# Shaping an antibody against an HTH asnC-type domain-containing protein

A phenylalanine projects from a strand of the target, an HTH asnC-type domain-containing protein from Pseudomonadota, and meets the heavy-chain loops of an antibody Fv. Nearby lie a helix and a stretch of accessible backbone.

Target sequence: MDEIDFKILNLLQTDSTLPASEIAKKVGLSTSPCWKRITRLWEQGVIRRQVSILNASQLGFGLTAYVSIKTGEHSGAWLNKFSATVTSMPEVMEFHRMAGDVDYMLKVVVADIDAFDKFYKRLITSSAINEVTSRFSMEKIKETTELPL

Starting Fv: VH: DVQLQESGPSLVKPSQTLSLTCSVTGDSVSNNIWSWIRKFPGNRLEYMGFVLSDEQPYYNPSLKSRISITRDTSKNQYYLDLNSVTTEDTATYYCANFNLQYWGQGTLVTVSA VL: DIVLTQSPATLSVTPGNSVSLSCRASQSVNRNLHWYQQKSHESPRLLIKYASKLESGIPSRFSGSGSGTDFTLSINSVETEDFGMYFCQQSLLLTSTFGGGTKLEIK

Structure prediction before any mutation:
């Protein structure tokens, strides 16, 4: 990837509705070469997908929680089942295996504390978990999908 | 250093509302989750609930119809209101953070006629 | 609700001896069990978190063990400042619950 590709990606990650002709003007290309670069970036998987980013609070999703989990020593089969179970939960926005003092971290988005409690009870019932710590987001000071290219 | 201090009346009549204040120093009330716990005569502890924000309180189901936990960020305080009290609500009331690492000194509230 | 049953209710000990306090949960709390000390006219003090992790500033004569439903707080070589009430607490559920306490008193 060259400097022009990075400029195209910066424009698209900020506003993906820009037509290829406008991107081309901003990066100093004609439309056809710009369109071919965008197509290649899609084909190579550098651009993964195009979706709308929703306002969670206006849609009634008012609570974000981060759940850290220590599973302890378990078989590979147990861990595979645990991972499949957590992945199937629609409240789980992110699911990470961690280095350090915890084994997993979940980002959970729900309507409120009562909804979190219902999700939480399902989580702990469906899995044998040694330690679970819930941390609630008090304020979203910064949240972005833009990579620092 | 986080410090918590309960204040309010030491005597409340049955059927009235018990109202307590927790004053927080060393941290902003908006930066943490704050809890109320009570200890009855006979050494039984009961977790009453916590508050993230005025829209995100959590209450012990046994108290849910009578309890309100709110906060005032401008005064750096949070509050307990317990409605329709009886003599069975006589207890020492503590404010604490969510993980129960920091506790206030506690305030005894007696409910009697 | 998860009920925590502590035993014994009262434990009399001569300073210098070692003791163990029991907490039993009505259902598994895995390792989400914590221990507190409360002396007369004082607030509860966190001693042990997650069954066995010593809280910062707590003397090493305190230790915790157990998982699931059966938990033990051990005090090796009890000192005079250790007398008071001891409570276990589960944090598995958002509605946290406490044990009824064990009073540690001088023999």
């Amino acid at each position: 990837m060259d400097e022009i590709d990075f400029k195209i990606l910066n424009l698209l990650q900020t506003d993906s509705t820009l037509p290829a002709s406008e991107i081309a003007k901003k990066v100093g290309l004609s439309t056809s070469p710009c369109w071919k670069r965008i197509t290649r970036l899609w084909e190579q998987g550098v651009i993964r997908r195009q979706v709308s980013i929703l306002n969670a609070s206006q849609l009634g999703f008012g609570l974000t929680a981060y759940v850290s989990i220590k599973t302890g020593e378990h078989s590979g089969a147990w861990l595979n089942k645990f991972s499949a179970t957590v992945t199937s939960m629609p409240e789980v926005m992110e699911f990470h295996r961690m280095a350090g003092d915890v084994d997993y971290m979940l980002k959970v988005v729900v309507a409120d504390i009562d909804a979190f409690d219902k999700f939480y009870k399902r989580l702990i019932t469906s899995s044998a978990i040694n330690e679970v710590t819930s941390r609630f987001s008090m304020e979203k000071i910064k949240e972005t999908t833009e990579l620092p290219l | 250093d986080v410090q918590l201090q309960e204040s309010g009346p030491s005597l409340v009549k049955p059927s009235q509302t018990l109202s307590l204040t927790c004053s927080v120093t060393g941290d902003s009330v908006s930066n943490n989750i704050w809890s109320w716990i009570r200890k009855f005569p006979g050494n039984r502890l009961e977790y009453m609930g916590f508050v993230l924000s005025d829209e995100q309180p959590y209450y012990n189901p046994s108290l849910k119809s009578r309890i309100s936990i709110t906060r005032d960020t401008s005064k750096n305080q949070y509050y307990l209101d317990l409605n329709s009290v009886t003599t069975e609500d006589t207890a020492t009331y503590y404010c604490a953070n969510f993980n129960l690492q920091y506790w206030g000194q506690g305030t005894l509230v007696t409910v009697s006629a | 609700d998860i009920v925590l049953t502590q035993s014994p209710a009262t434990l009399s000990v001569t300073p210098g001896n070692s003791v163990s306090l029991s907490c039993r949960a009505s259902q598994s709390v895995n390792r989400n069990l914590h221990w507190y000390q409360q002396k007369s006219h004082e607030s509860p003090r966190l001693l042990i978190k997650y069954a066995s992790k010593l809280e910062s500033g707590i003397p090493s004569r305190f230790s915790g063990s157990g998982s699931g439903t059966d938990f033990t707080l051990s005090i090796n070589s009890v000192e005079t400042e250790d007398f008071g009430m001891y409570f276990c607490q589960q944090s598995l559920l958002l509605t946290s619950t406490f044990g009824g306490g064990t009073k540690l008193e001088i023999k």

All structures here are computed, and every statement about binding comes from a prediction of the interface, not a measurement. Antibody residues are marked HC (heavy chain) or LC (light chain) and numbered sequentially along each chain. The phenylalanine is target F136. Each variant is built on and compared with the working design, the best so far.

## CDR-H2 and the light-chain loops

The first variant combines HC L52F with LC Y50T, L92P and L94D. HC L52 rests against target I113, F136 and M138, while LC Y50 meets target E131 and T133, LC L92 target Y120 and I124, and LC L94 target D117. Predicted affinity decreases sharply, and no reliable pose emerges. Proline may distort CDR-L3, or aspartate may repel target D117, but no single substitution can be blamed.

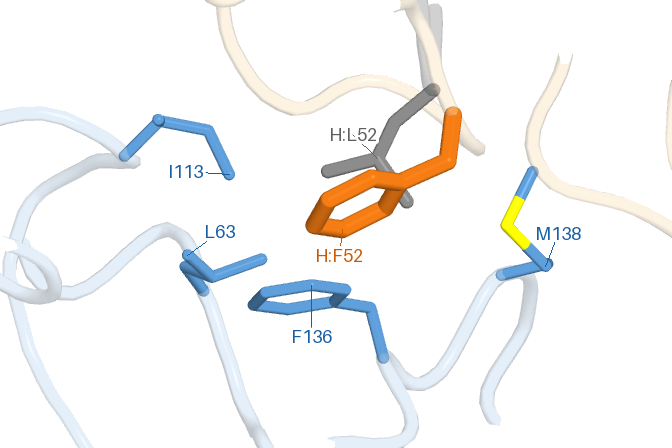
HC L52F laid onto the working design's pose, with the old side chain gray, the new one orange, and target L63, I113, F136 and M138 blue. The close-ups each come from a single predicted structure, whose polar contacts are dashed; the discussion ignores those that don't recur across predictions.

Next come HC I33A, Q56D and P57R with LC N32H. HC I33 touches target F136 and M138, and HC Q56 hydrogen-bonds to the backbone of target G62 and I113; the other two only graze the surface. This variant is expected to be a weaker binder. LC H32 gains a bond to the target V132 backbone, but HC A33 loses steady contact. Uncovering the hydrophobic patch is one plausible cost.

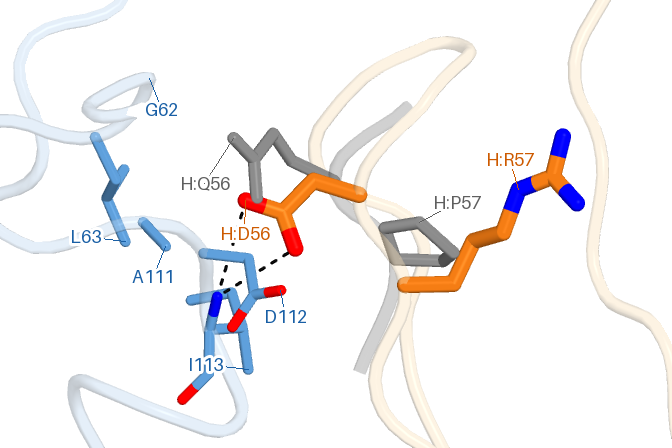
HC Q56D and P57R beside target G62, L63, A111, D112 and I113.

LC K53R replaces a CDR-L2 lysine that forms a salt bridge with target E131, close to the positive target K70. The substitution is predicted to diminish binding. Arginine keeps both relationships, while HC L52 loses contact with target I113 and HC Q56 with target D112. The bulkier group may shift how the Fv sits.

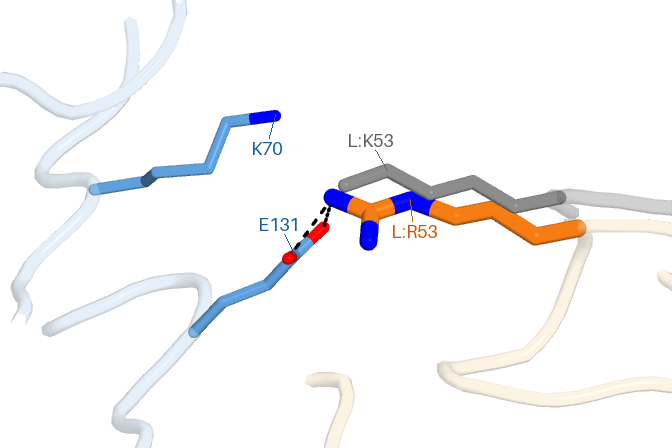
LC K53R with target K70 and E131.

HC F50Y and LC S91N alter a ring lying against target I113 and a serine just brushing target Y120. A much weaker binder is expected, and the complex cannot be modelled with confidence. Both substitutions add polar bulk, perhaps where there is little room for it.

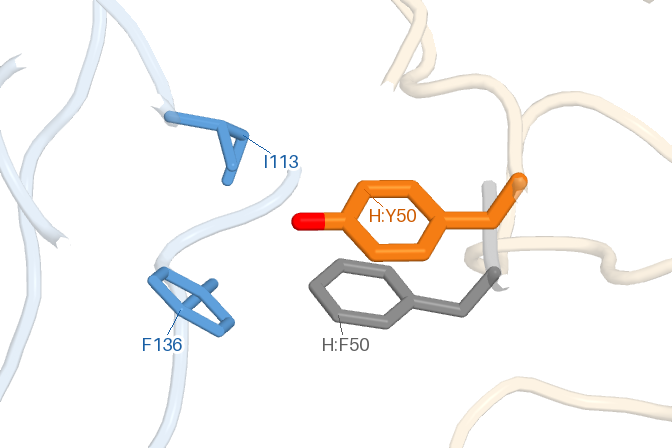
HC F50Y near target I113 and F136.

HC Q56L changes the glutamine that touches target D112 and bonds to the backbone of target G62 and I113. Predicted affinity is essentially unchanged, so the starting Fv remains the working design. Leucine still touches target D112 but loses the hydrogen bonds, while LC N32 gains one to the target N130 backbone. The glutamine's bonds seem either modest in value or readily offset.

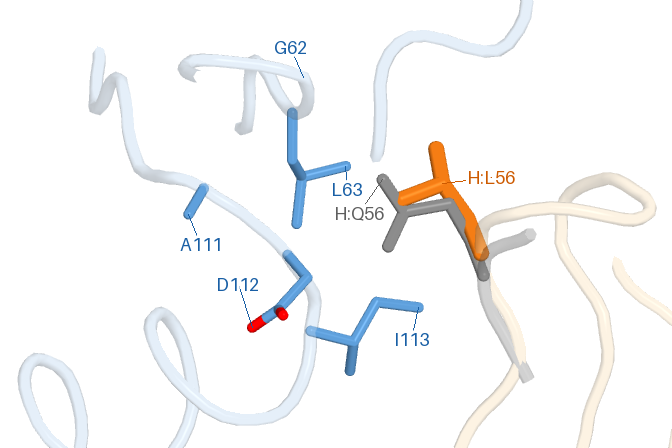
HC Q56L among target G62, L63, A111, D112 and I113.

## The target loop and the adjoining strand

HC Q56D is now paired with LC N30R. The glutamine has the contacts just described, and LC N30, in CDR-L1, touches target I129 and N130 and bonds to the backbone of the former. Predicted affinity increases, and both substitutions enter the working design. LC R30 bonds to the backbone of target I124, S126 and I129, while HC D56 keeps the bond to target I113. Arginine's reach and multiple donors plausibly suit the carbonyls where the helix gives way to a loop, although neither substitution is tested alone.

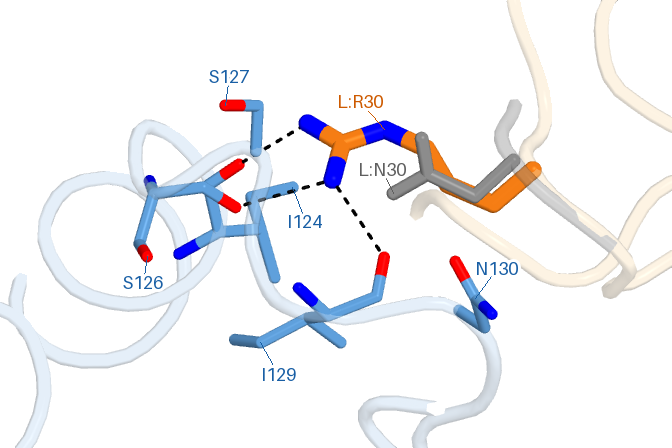
LC N30R with target I124, S126, S127, I129 and N130.

In CDR-L2, LC Y50R replaces a tyrosine that lies against target E131 and hydrogen-bonds to target T133. The result is expected to be a weaker binder. Arginine forms a salt bridge with target E131, but LC R30 loses its contacts with target S126 and N130, and HC L52 leaves target I113. Another positive charge near LC R31 and K53 may unsettle more than the salt bridge repays.

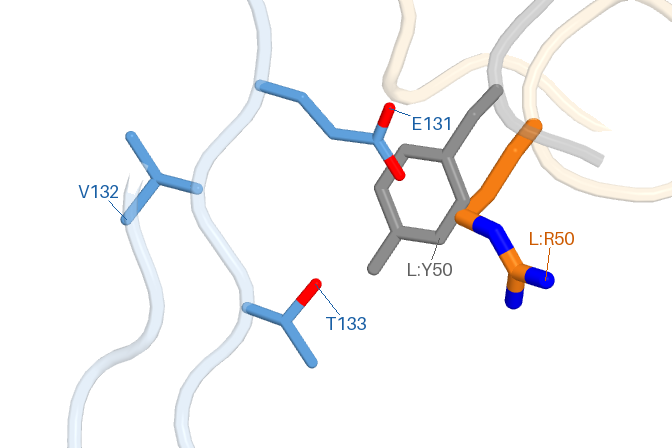
LC Y50R beside target E131, V132 and T133.

LC Y50F starts from the same tyrosine, with its ring on target E131 and its bond to target T133. This substitution is predicted to boost binding and is carried forward. Phenylalanine stays against target E131, and LC N32 gains a bond to the target N130 backbone. The ring appears to be the useful part, since a hydroxyl can cost more to strip of water than its hydrogen bond returns.

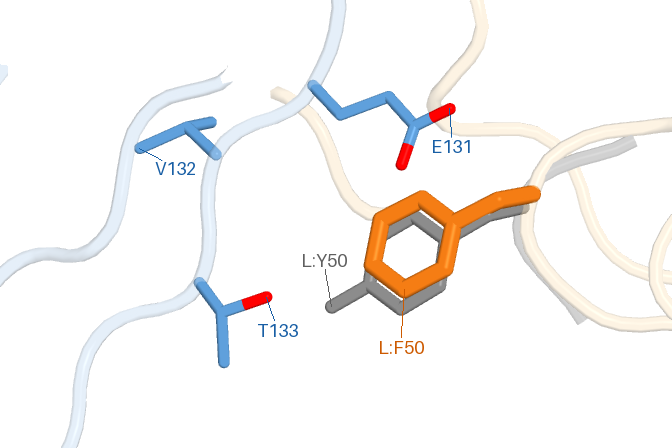
LC Y50F beside target E131, V132 and T133.

## CDR-L3 and the target helix

The next variant carries LC L92F, L93F, L94F and S96L. LC L92 touches target I124 and bonds through its own backbone to target Y120, and LC L94 meets target I113 and D117. LC L93 now makes only glancing contact, and LC S96 has no steady partner. Predicted affinity increases, and all four substitutions join the working design.

LC F94 spreads across target I113, F116, D117, Y120 and F136. LC F92 adds target V132, LC F93 settles on target I124, and LC L96 still lacks a steady contact. The larger rings probably fill the hydrophobic surface between helix and strand more completely, though the gain belongs to the set.

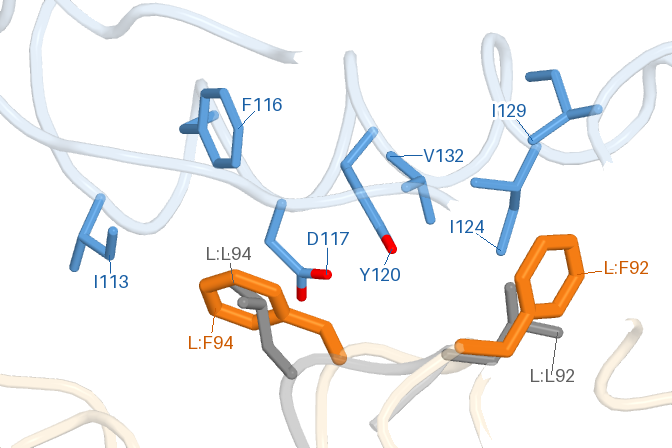
LC L94F and L92F with target I113, F116, D117, Y120, I124, I129 and V132.

HC Y58F and LC F94M change a tyrosine touching target I113 and the ring that spans helix and strand. Predicted binding holds about level, and the working design is retained. HC F58 keeps its contact, and LC M94 covers the same helix residues but misses target F136. A long, flexible side chain can apparently stand in for the ring, and the tyrosine hydroxyl looks dispensable in this pairing.

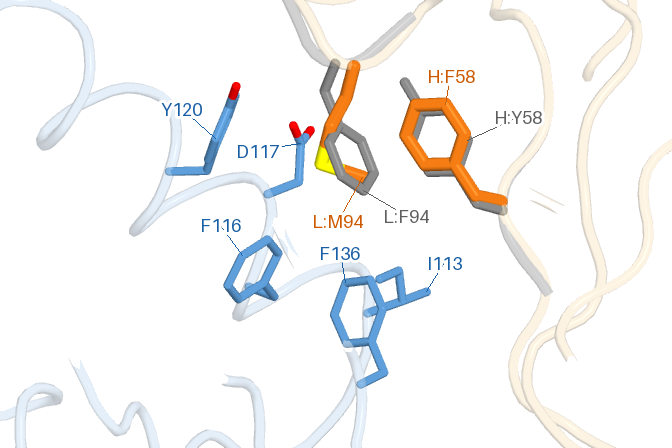
LC F94M and HC Y58F with target I113, F116, D117, Y120 and F136.

HC N32D comes with LC R30I, F92I and F94L. HC N32 only skims target M138, whereas LC R30 bonds to the target loop and the two rings lie between helix and strand. The combination is predicted to diminish binding greatly. LC I30 touches the loop without hydrogen bonds, LC I92 loses target V132, and LC L94 retreats to target I113 and D117. HC D32 remains marginal, so lost bonds and thinner packing are the likelier causes.

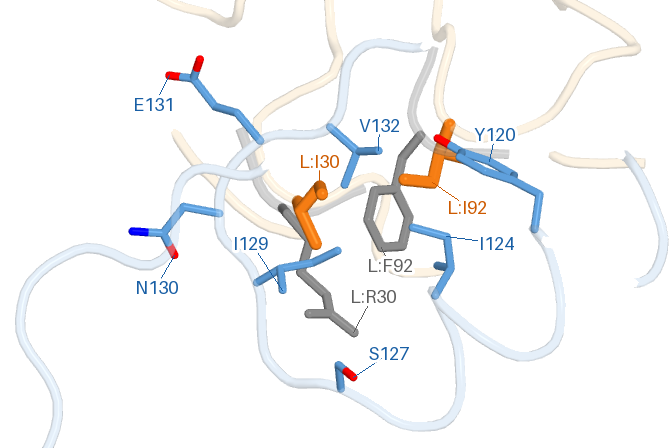
LC R30I and F92I with target Y120, I124, S127 and I129 through V132.

## The patch around target F136 and its flanks

HC F50D and L52W both fall in CDR-H2, where the phenylalanine touches target I113 and the leucine now contacts target L63, I113, F136 and M138. Predicted affinity decreases steeply, leaving no trustworthy pose to inspect. Burying a carboxylate against a hydrophobic surface is generally costly, and tryptophan may be too large for the leucine's place.

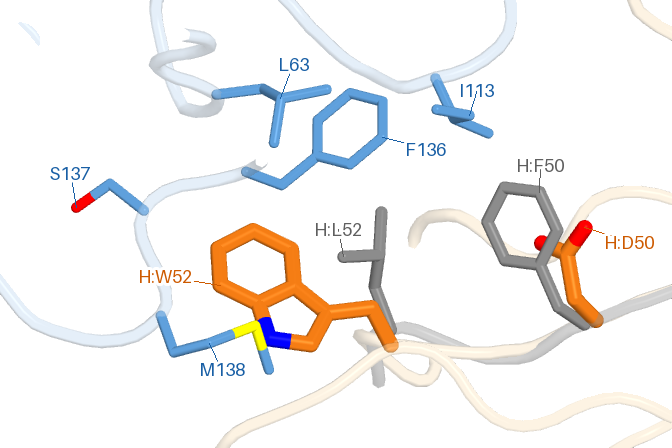
HC L52W and F50D laid onto the working design's pose, with target L63, I113, F136, S137 and M138.

Another variant joins HC Y58W to LC R30P, R31T and N32D. HC Y58 touches target I113. The three CDR-L1 residues bond to the target backbone between I124 and V132, and LC R31 also forms a salt bridge with target E131. This is expected to be a far weaker binder, and its placement is uncertain. Proline cannot donate hydrogen bonds, and the loop turns from positive to negative beside target E131; either could contribute, as could the tryptophan's bulk.

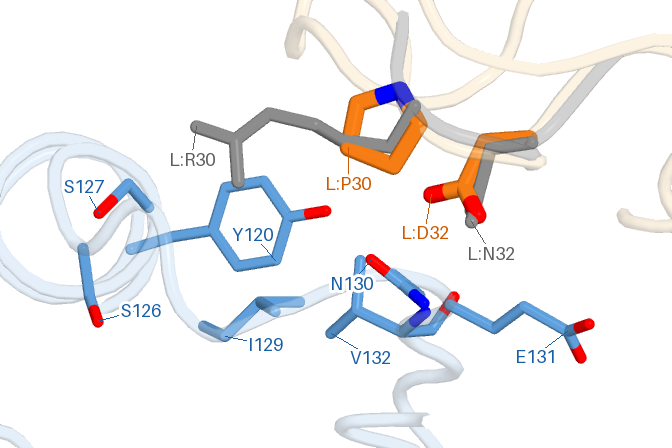
LC R30P and N32D laid onto the working design's pose, with target Y120, S126, S127 and I129 through V132.

HC I33V shortens the CDR-H1 side chain that rests on target F136 and M138. Predicted affinity stays much the same, and the isoleucine is kept. Valine reaches both partners, which suggests that a slightly smaller branched side chain is enough here.

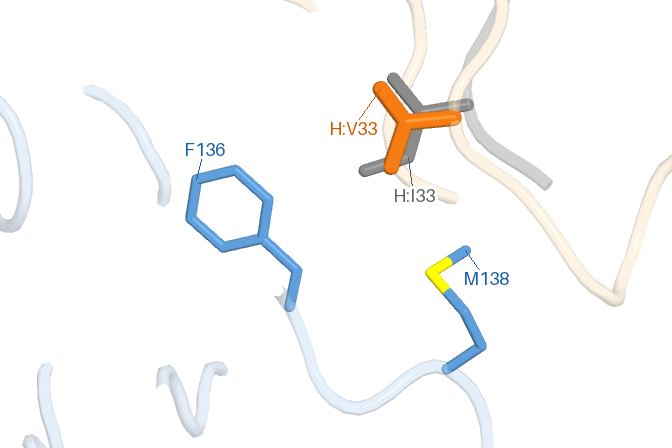
HC I33V against target F136 and M138.

HC F98N and LC F92V replace the CDR-H3 ring on target F136 and the CDR-L3 ring on target I124 and V132. Together they are predicted to diminish binding severely. HC N98 has no steady contact, LC V92 keeps only its backbone bond to target Y120, and LC F94 slips off that tyrosine. Lost hydrophobic packing is the probable reason, though each substitution's share is unknown.

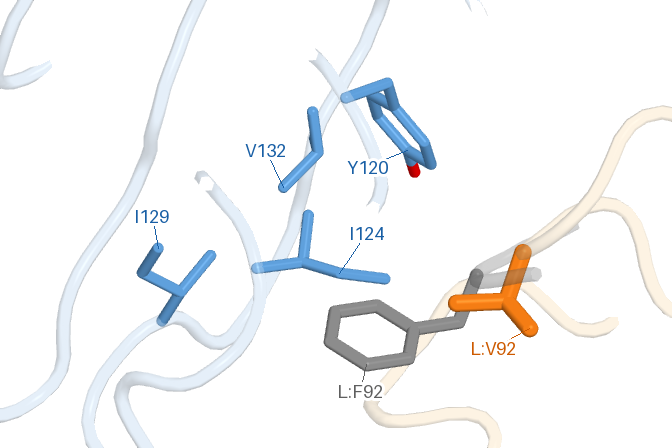
LC F92V with target Y120, I124, I129 and V132.

## The interface as a whole

The best design carries HC Q56D and LC N30R, Y50F, L92F, L93F, L94F and S96L. It is expected to be a much stronger binder than the starting Fv, and its interface is modelled with confidence.

Final Fv: VH: DVQLQESGPSLVKPSQTLSLTCSVTGDSVSNNIWSWIRKFPGNRLEYMGFVLSDEDPYYNPSLKSRISITRDTSKNQYYLDLNSVTTEDTATYYCANFNLQYWGQGTLVTVSA VL: DIVLTQSPATLSVTPGNSVSLSCRASQSVRRNLHWYQQKSHESPRLLIKFASKLESGIPSRFSGSGSGTDFTLSINSVETEDFGMYFCQQSFFFTLTFGGGTKLEIK

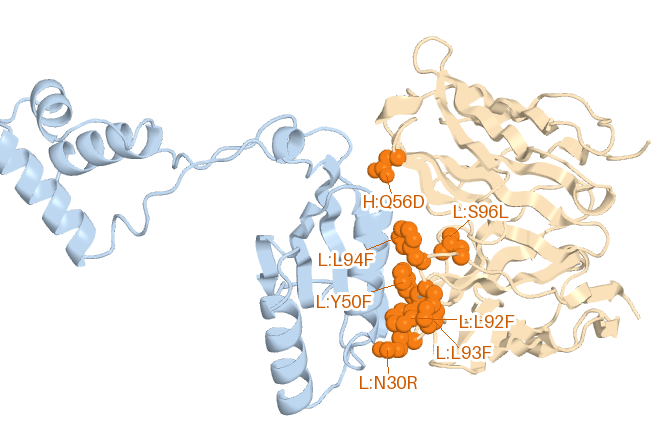
The final complex, with the target pale blue, the Fv pale orange, and side chains that differ from the start as orange spheres.

The predictions favor broad hydrophobic cover of target I113, F136 and M138, supplied by aliphatic side chains at HC 33 and 52 and rings at HC 50, 58 and 98. Along the target helix they favor large nonpolar residues at LC 92 to 94, with phenylalanine at each in the best design and methionine apparently tolerated at LC 94.

At the target loop and adjoining strand, the preferred designs hydrogen-bond to the backbone through LC R30, R31 and N32, and set a plain phenyl ring at LC 50 against target E131. HC 56 appears more permissive.

The predictions argue against arginine at LC 50 or 53, even though it pairs with target E131. They also disfavor combinations that markedly shrink the hydrophobic contact residues, make them polar or charged, or put proline in the contacting light-chain loops.